A binding site built almost entirely from loops offers a helical protein an irregular surface, on which exposed rings, polar side chains and free backbone groups all lie close together. A binder has to cover the nonpolar parts without stranding the polar ones away from water. The site considered here belongs to a sugar 3,4-ketoisomerase QdtA cupin domain-containing protein from Bacteroidota, and the binder was a 71-residue design of three helices.

Target sequence: MENLPKIIQGGAHTDQRGTIKFVNDFDMKQVRRFYCIVHPDISTIRAWRAHKLEQRWFYVSKGVFKVKLICIDDWENPNPVLAQQTIVLNAAENQVLHIPVGYASGLQALEEDSEMIIFADSDITNAKNDDYLFPVNYFGEWEE

Starting binder sequence: NIEEEFKKLEEEGKKALRELHKEVMKSKNSEIFAVYRALWAMLKEGFKNKKDVEEFRKFLRTLEKLLEEEQ

Computed backbone of the complex, before any changes:
Amino acid sequence: MENLPKIIQGGAHTDQRGTIKFVNDFDMKQVRRFYCIVHPDISTIRAWRAHKLEQRWFYVSKGVFKVKLICIDDWENPNPVLAQQTIVLNAAENQVLHIPVGYASGLQALEEDSEMIIFADSDITNAKNDDYLFPVNYFGEWEE
Amino acid sequence: NIEEEFKKLEEEGKKALRELHKEVMKSKNSEIFAVYRALWAMLKEGFKNKKDVEEFRKFLRTLEKLLEEEQ
């Protein structure tokens, strides 16, 4: 199925000047915007934000994030007992998580001062009209 | 036929829950979310006997009461 989340694996190169981290297989042609989320500690839970038409790409630049994903079945009244997929993104692994259209996401840092860059394929005007929010416990208790 | 009757009751239950959805979305009470999820889980399992229907209706009344108390 083409509608499943997918890890895009990158790498790193180190010499005397430092390290270059790269994810060359991330095709950025569709990207229209990005933003950065910084969680200072592990107590903050950012859930649930969903997009019907927008694709997203998550890249952890510092620390570690736990990402929970739900494929939404009904945009007016989503079933609260939908399956959840959990993916841990670690900055040390140099990965990009591709999230297809139709997913809700929840985020929790697993280390202090973790940072994530989120790339998206809609501009800010269209994103405003494609933003669906659900309470943190709507799809079940958030379990660590 | 009894299987058809249970399926009709399941559809009535789904409609009732959909009508409460907006109020549930506004809640900050975890118990409301837990009861709402339990009701949907019962409908996913389906009604196999009269006891299942009675339990669903009891939980639905509980959800309605919790929503009223929250305002």

All structures and outcomes described here came from computation, and no affinity was measured.

The site comprised two stretches of the target, one from D74 to V81 and the other from F134 to E141, with F134 in a strand and the other site residues in loops. The starting binder faced them with R18, H21 and M25 of helix 1 and S30, F33, Y36, R37 and W40 of helix 2. In each round, a script made changes to the best design so far, called the template, and the variant was compared with it. Residues numbered up to 71 below are the binder's, and higher numbers are the target's.

## Round 1: M25P

M25, in helix 1 of the binder, lay against the target's F134, P135 and Y138 and was changed to proline. The predicted affinity declined from that of the template. The variant could not be placed on the target with confidence, so its contacts were unknown. Proline lacks the backbone NH that a helix uses for hydrogen bonding, and it is much shorter than methionine. It probably both disturbed the helix and left the nonpolar patch uncovered. The starting design remained the template.

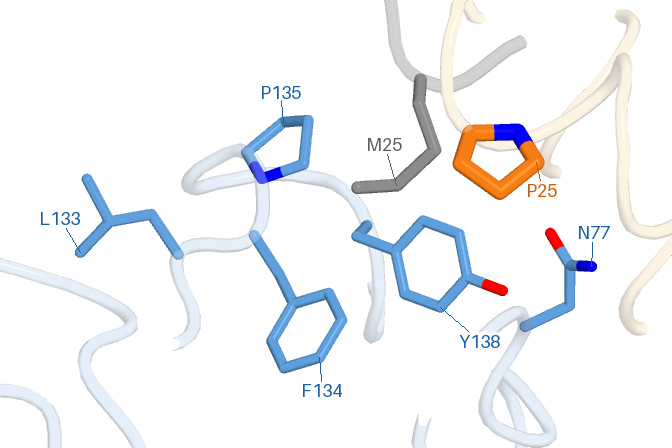
The M25P change near target residues F134, P135 and Y138, with the old side chain in gray, the new one in orange and the target's residues in blue. Here and below, any dashes link polar atoms that lie close in one sampled model; the text counts only contacts that most of the models share.

## Round 2: R37I

R37, in helix 2, touched the target's P80, V81, F139 and G140, hydrogen-bonded to the backbone of N137 and formed a salt bridge with E141. It was changed to isoleucine. The computed effect on affinity was detrimental, and the change was dropped. Again, no reliable binding arrangement emerged. Arginine combines a long hydrocarbon stem with a charged tip that donates hydrogen bonds, and a short, branched, nonpolar residue presumably could not bridge the two target loops in the same way.

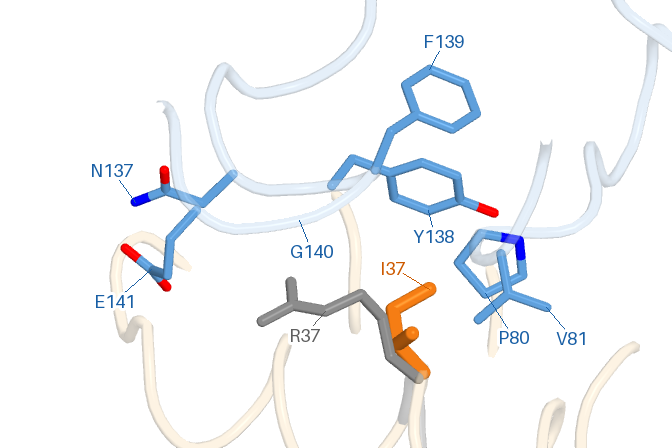
The R37I variant laid onto the earlier design's pose, with target residues including P80, V81, N137 and E141.

## Round 3: Y36N

The binder's Y36, also in helix 2, rested its ring against the target's P80 and Y138 and was replaced by asparagine. Scored against the template, the variant was predicted to bind far better. N36 only grazed those two residues, and the binder's H21 lost its hydrogen bond to Y138. These reduced contacts did not explain the gain. One possibility was that the bulky tyrosine had hindered the rest of the binder from settling against the loops. Y36N was carried forward.

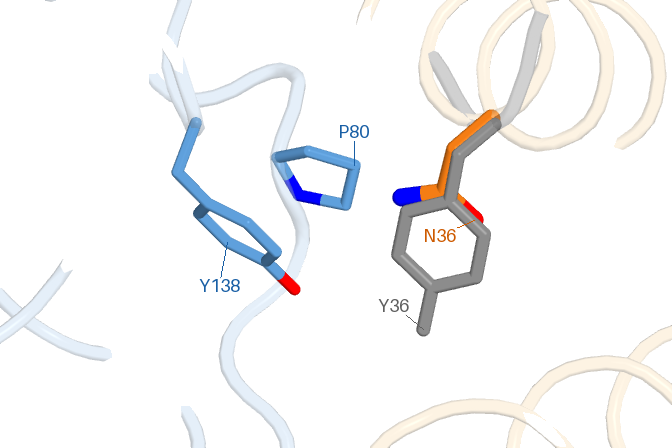
The Y36N change beside target residues P80 and Y138.

## Round 4: N36Q and R37Q

Two neighbors in helix 2 were changed to glutamine. N36 had made only marginal contact with the target's P80 and Y138, whereas R37 had touched P80, F139 and G140 and held its polar links to N137 and E141. The predicted affinity showed a large decline from the template, which was kept. The complex could not be modelled with confidence. Loss of the arginine was a plausible cause in view of round 2, but the longer side chain at position 36 could also have contributed.

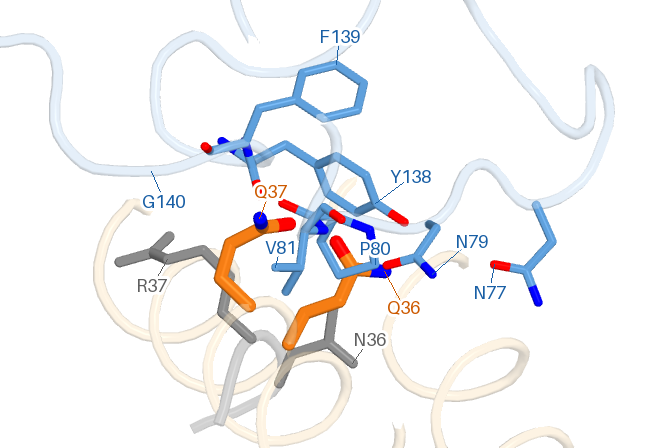
The variant carrying N36Q and R37Q laid onto the earlier design's pose, with target residues including P80, V81, Y138 and F139.

## Round 5: R18K and S30K

Lysine was introduced in place of R18, which lay against the target's N77 from helix 1, and of S30, which by then only brushed N137 and E141 from helix 2. The expected effect on affinity was beneficial. K18 kept the contact with N77, and K30 rested against N137. Elsewhere, the binder's H21 lost a hydrogen bond to N77, and R37 lost its salt bridge with E141, which suggested that this ion pair was dispensable. The longer reach of K30 may have helped, as may its positive charge near an acidic loop, but neither change was tested alone. Both entered the template.

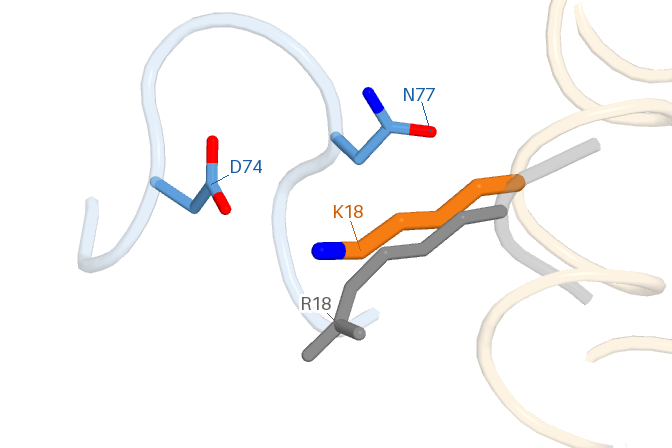
The R18K change near target residues D74 and N77.

## Round 6: V24K and R37Q

V24, in helix 1, touched the target's Y138 and was changed to lysine. R37, which contacted P80, V81, F139, G140 and the backbone of N137, was changed to glutamine. The variant's predicted binding was judged far worse than the template's, and neither change was kept.

K24 hydrogen-bonded to N77 instead of covering Y138. Q37 touched P80 and V81 and bonded to the backbone of P80, but no longer reached N137, F139 or G140. The binder's H21 also left Y138 while gaining contact with E76, and K30 formed a salt bridge with E141. The new polar links apparently did not compensate for the looser hold on the loop around Y138, although the two changes could not be weighed separately.

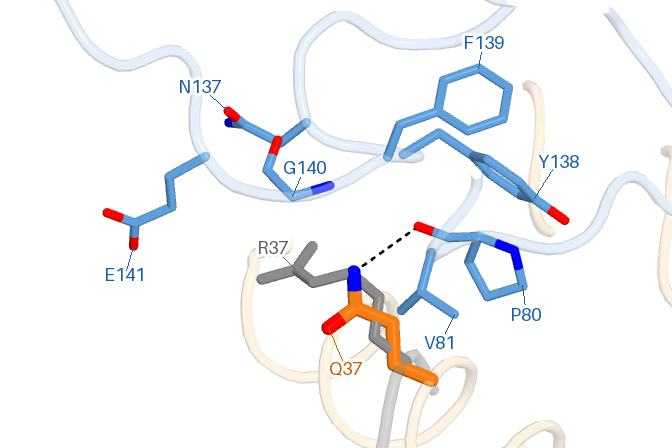
The R37Q change with target residues including P80, V81, N137, F139 and G140.

## Round 7: R37L

The binder's R37, still spanning the target from P80 and V81 to N137, F139 and G140, was changed to leucine. The modelled affinity fell below the template's, and arginine was retained. L37 touched only V81. Leucine is well suited to a helix, so the result pointed to the loss of reach and of the backbone hydrogen bond, both of which isoleucine would also have forfeited.

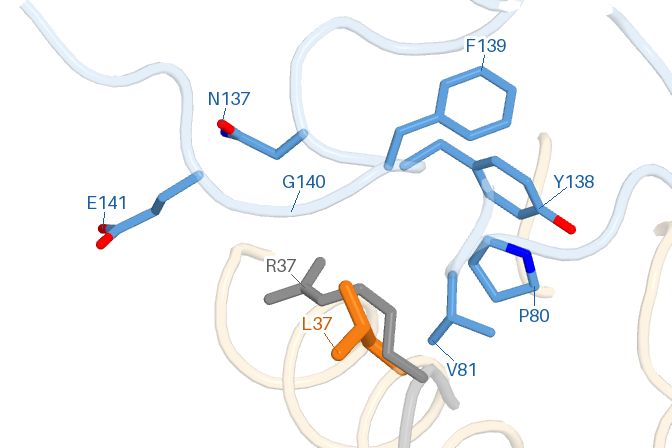
The R37L change with target residues including P80, V81, N137 and G140.

## Round 8: K18T and M25I

Both changes lay in helix 1, where K18 touched the target's N77 and M25 covered F134, P135 and Y138. Their combined effect on predicted affinity was detrimental, and the template stood. T18 hydrogen-bonded to N77 and I25 kept all of methionine's partners, but the binder's V24 lost contact with Y138. Threonine and isoleucine both branch close to the backbone, which makes them less adaptable within a helix. Either might have shifted the fit, and their contributions were not separated.

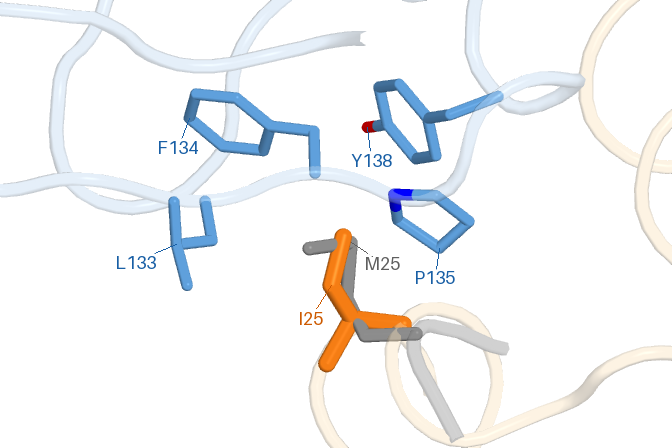
The M25I change beside target residues F134, P135 and Y138.

## Round 9: H21N

H21, in helix 1, hydrogen-bonded to the backbone of the target's E76 and touched N77, P78 and Y138. It was changed to asparagine. When scored against the template, the variant was predicted to bind far better. N21 stayed against N77 and hydrogen-bonded to both N77 and Y138, linking the two loops. In addition, the binder's M25 reached P78 and its W40 reached N79. A small amide can both donate and accept hydrogen bonds, and here it probably matched the spacing of the two partners while letting its neighbors approach more closely. H21N joined the template.

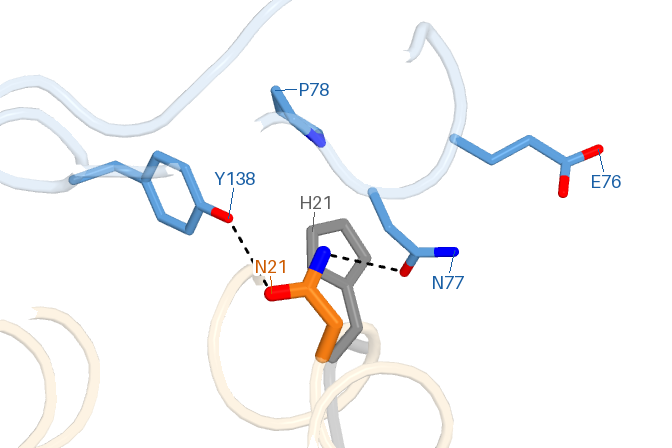
The H21N change among target residues E76, N77, P78 and Y138.

## Round 10: E19A and E45D

E19 in helix 1 and E45 in helix 2, neither of which made a persistent contact with the target, were changed to alanine and aspartate, respectively. The computed affinity declined steeply from that of the template, and the pair was discarded. The new residues also stayed clear of the target. However, the binder's N21 lost its hydrogen bonds to N77 and Y138, K18 left N77, and W40 gained contact with P78. The effect therefore appeared indirect, and this round alone could not assign it to either change.

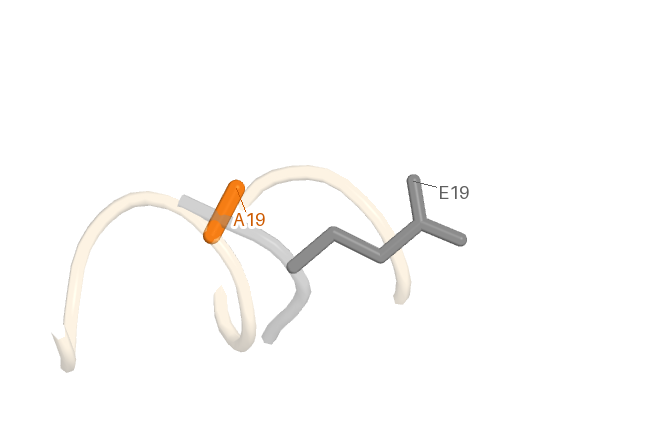
The E19A change, with the old binder laid onto the new pose and no target residue close enough to be drawn.

## Round 11: M42L and R61A

M42 in helix 2 became leucine, and R61 in helix 3 became alanine. Neither original residue had lasting contact with the target. No appreciable effect on affinity was expected from the pair. L42 and A61 likewise lay away from the interface, which probably explained the tolerance. The template was left as it was.

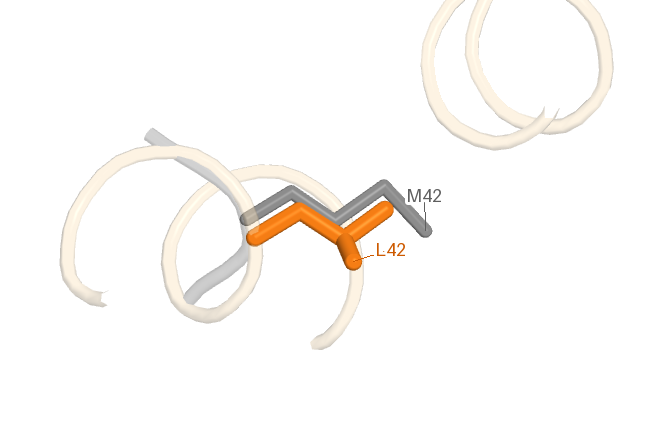
The M42L change, with no target residue close enough to be drawn.

## Round 12: F33L

F33, in helix 2, lay against the target's P135, N137 and Y138 and was changed to leucine. The variant's predicted binding was judged worse than the template's. L33 kept N137 and Y138 but missed P135, and the binder's M25 lost P135 as well. N21 gained a hydrogen bond to the backbone of E76. Aromatic faces stack well against proline rings, and the smaller leucine seemed to leave this part of the patch uncovered. Phenylalanine was retained.

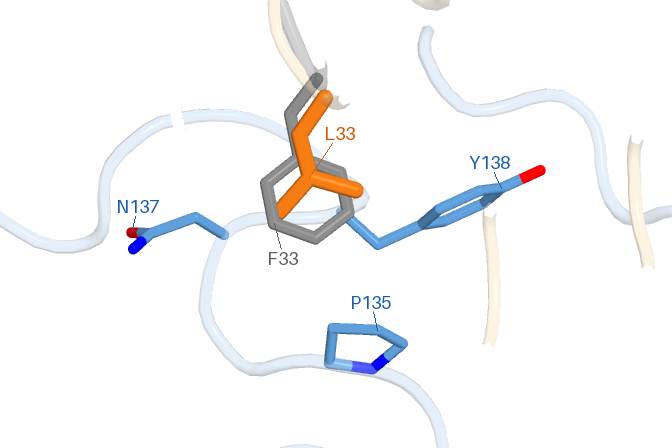
The F33L change beside target residues P135, N137 and Y138.

## Round 13: N21Q and F33L

The binder's N21, which hydrogen-bonded to the target's N77 and Y138, was lengthened to glutamine, while F33, which covered P135, N137 and Y138, again became leucine. The predicted affinity dropped far below that of the template, which was kept. Q21 touched N77 but made neither hydrogen bond, and both L33 and M25 missed P135. K18 lost N77 and R37 lost V81, while W40 gained N77. Since the decline exceeded that for F33L alone, N21Q probably added to it, with its extra methylene displacing the amide from its partners.

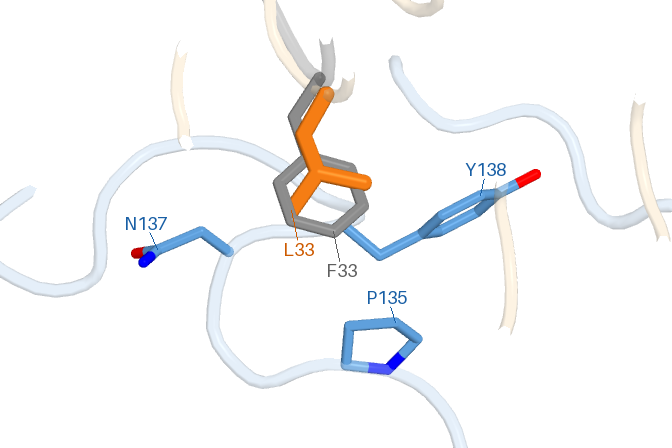
The F33L change, made here together with N21Q, with target residues P135, N137 and Y138.

## Round 14: E4A

E4, near the start of helix 1, had no sustained contact with the target and was changed to alanine. The effect on predicted affinity was negligible. A4 did not engage the target either, and alanine is readily accommodated in a helix. The change was not adopted.

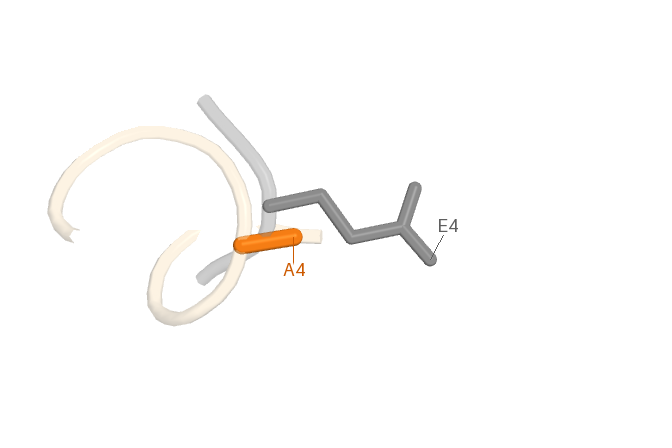
The E4A change, with no target residue close enough to be drawn.

## Round 15: E68K

E68, near the end of helix 3, made no regular contact with the target and was changed to lysine. Scored against the template, the variant was predicted to bind about equally well. K68 also stayed off the target, so the charge reversal was presumably too remote to matter. The template was unchanged.

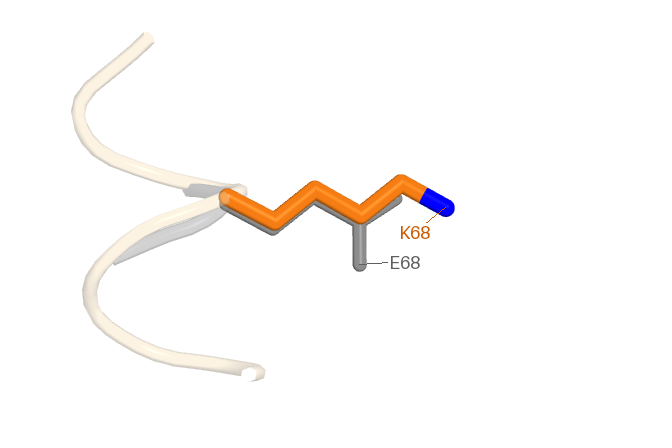
The E68K change, with no target residue near enough to be drawn.

## Round 16: N21F

The binder's N21, which bridged the target's N77 and Y138 through hydrogen bonds, was changed to phenylalanine. The modelled affinity declined from that of the template, and asparagine stayed. F21 touched N77, P78 and Y138, but its ring could not hydrogen-bond to them. M25 lost P78 and W40 lost N79, the contacts gained in round 9. Together with the histidine and glutamine results, this suggested that the position needed both a polar group and a short side chain.

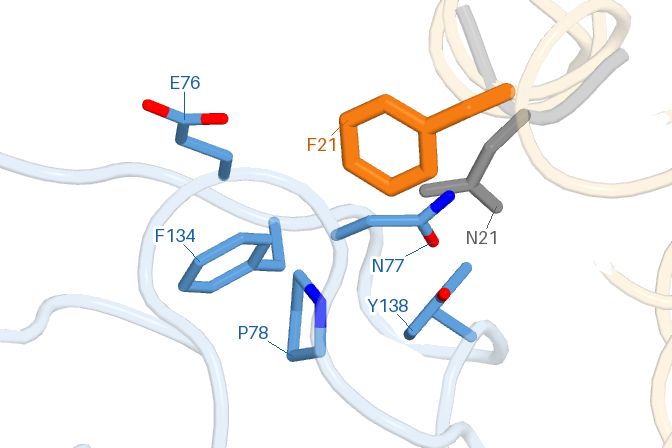
The N21F change among target residues including N77, P78 and Y138.

## Round 17: E19A

E19, in helix 1 and without any stable contact with the target, was changed to alanine on its own. The predicted effect on affinity was strongly detrimental, and the change was dropped. A19 remained off the target, yet the binder's N21 again lost both hydrogen bonds and K18 lost N77, while W40 gained contact with N77 and P78. E19A was thus sufficient to produce a decline like that of round 10. The glutamate may have helped to position helix 1 through interactions within the binder, but the contacts did not reveal a mechanism.

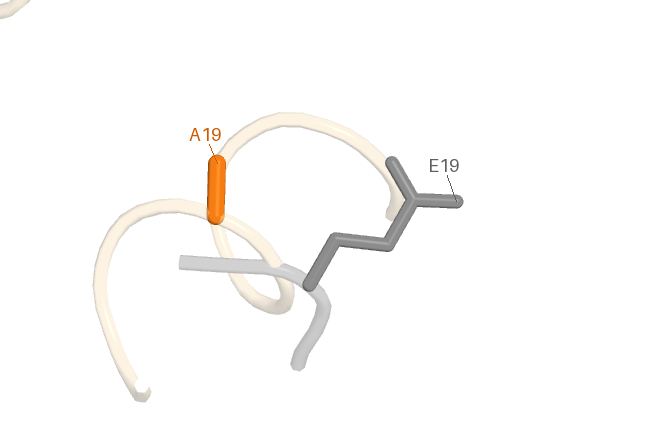
The E19A change, with no target residue near enough to be drawn.

## The final design

The best design overall was the template from round 9, which carried R18K, H21N, S30K and Y36N. It was predicted to bind far better than the starting design, and its interface was modelled with confidence.

Final binder sequence: NIEEEFKKLEEEGKKALKELNKEVMKSKNKEIFAVNRALWAMLKEGFKNKKDVEEFRKFLRTLEKLLEEEQ

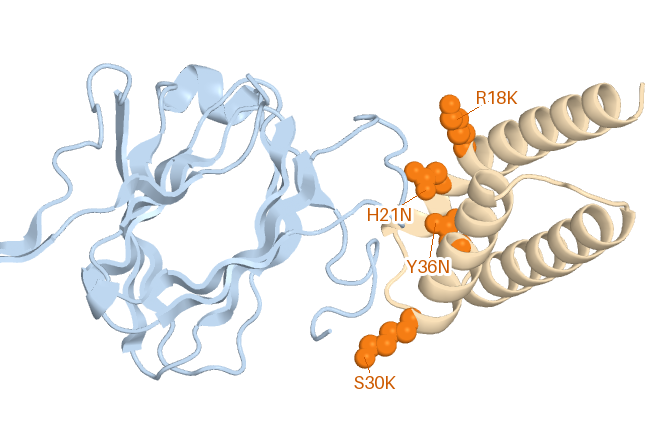
The whole final complex, with the target in pale blue, the binder in pale orange and the side chains that differ from the start as orange spheres.

## What the predictions favored

On helix 1, the predictions favored a short amide at position 21, where asparagine hydrogen-bonded to the target's N77 and Y138. Nonpolar side chains lay nearby, with V24 against Y138 and the flexible M25 across P78, F134, P135 and Y138. On helix 2, they favored an aromatic ring at position 33 to cover P135, and arginine at position 37 to reach P80, V81 and G140 while bonding to the backbone of N137. Position 36 did better with a small asparagine than with tyrosine. Lysines at positions 18 and 30, against N77 and N137, were favored as a pair. W40 covered N79 and P80, but no alternative was tested.

The predictions argued against proline at position 25, larger side chains at position 21, leucine at position 33 and shorter replacements for R37. A salt bridge to the target's E141 was neither required nor sufficient for a favorable prediction. Changes away from the interface were tolerated at positions 4, 42, 61 and 68, but the predictions favored keeping E19, whose replacement disrupted the modelled hydrogen bonds of N21 even though it had no steady contact with the target itself.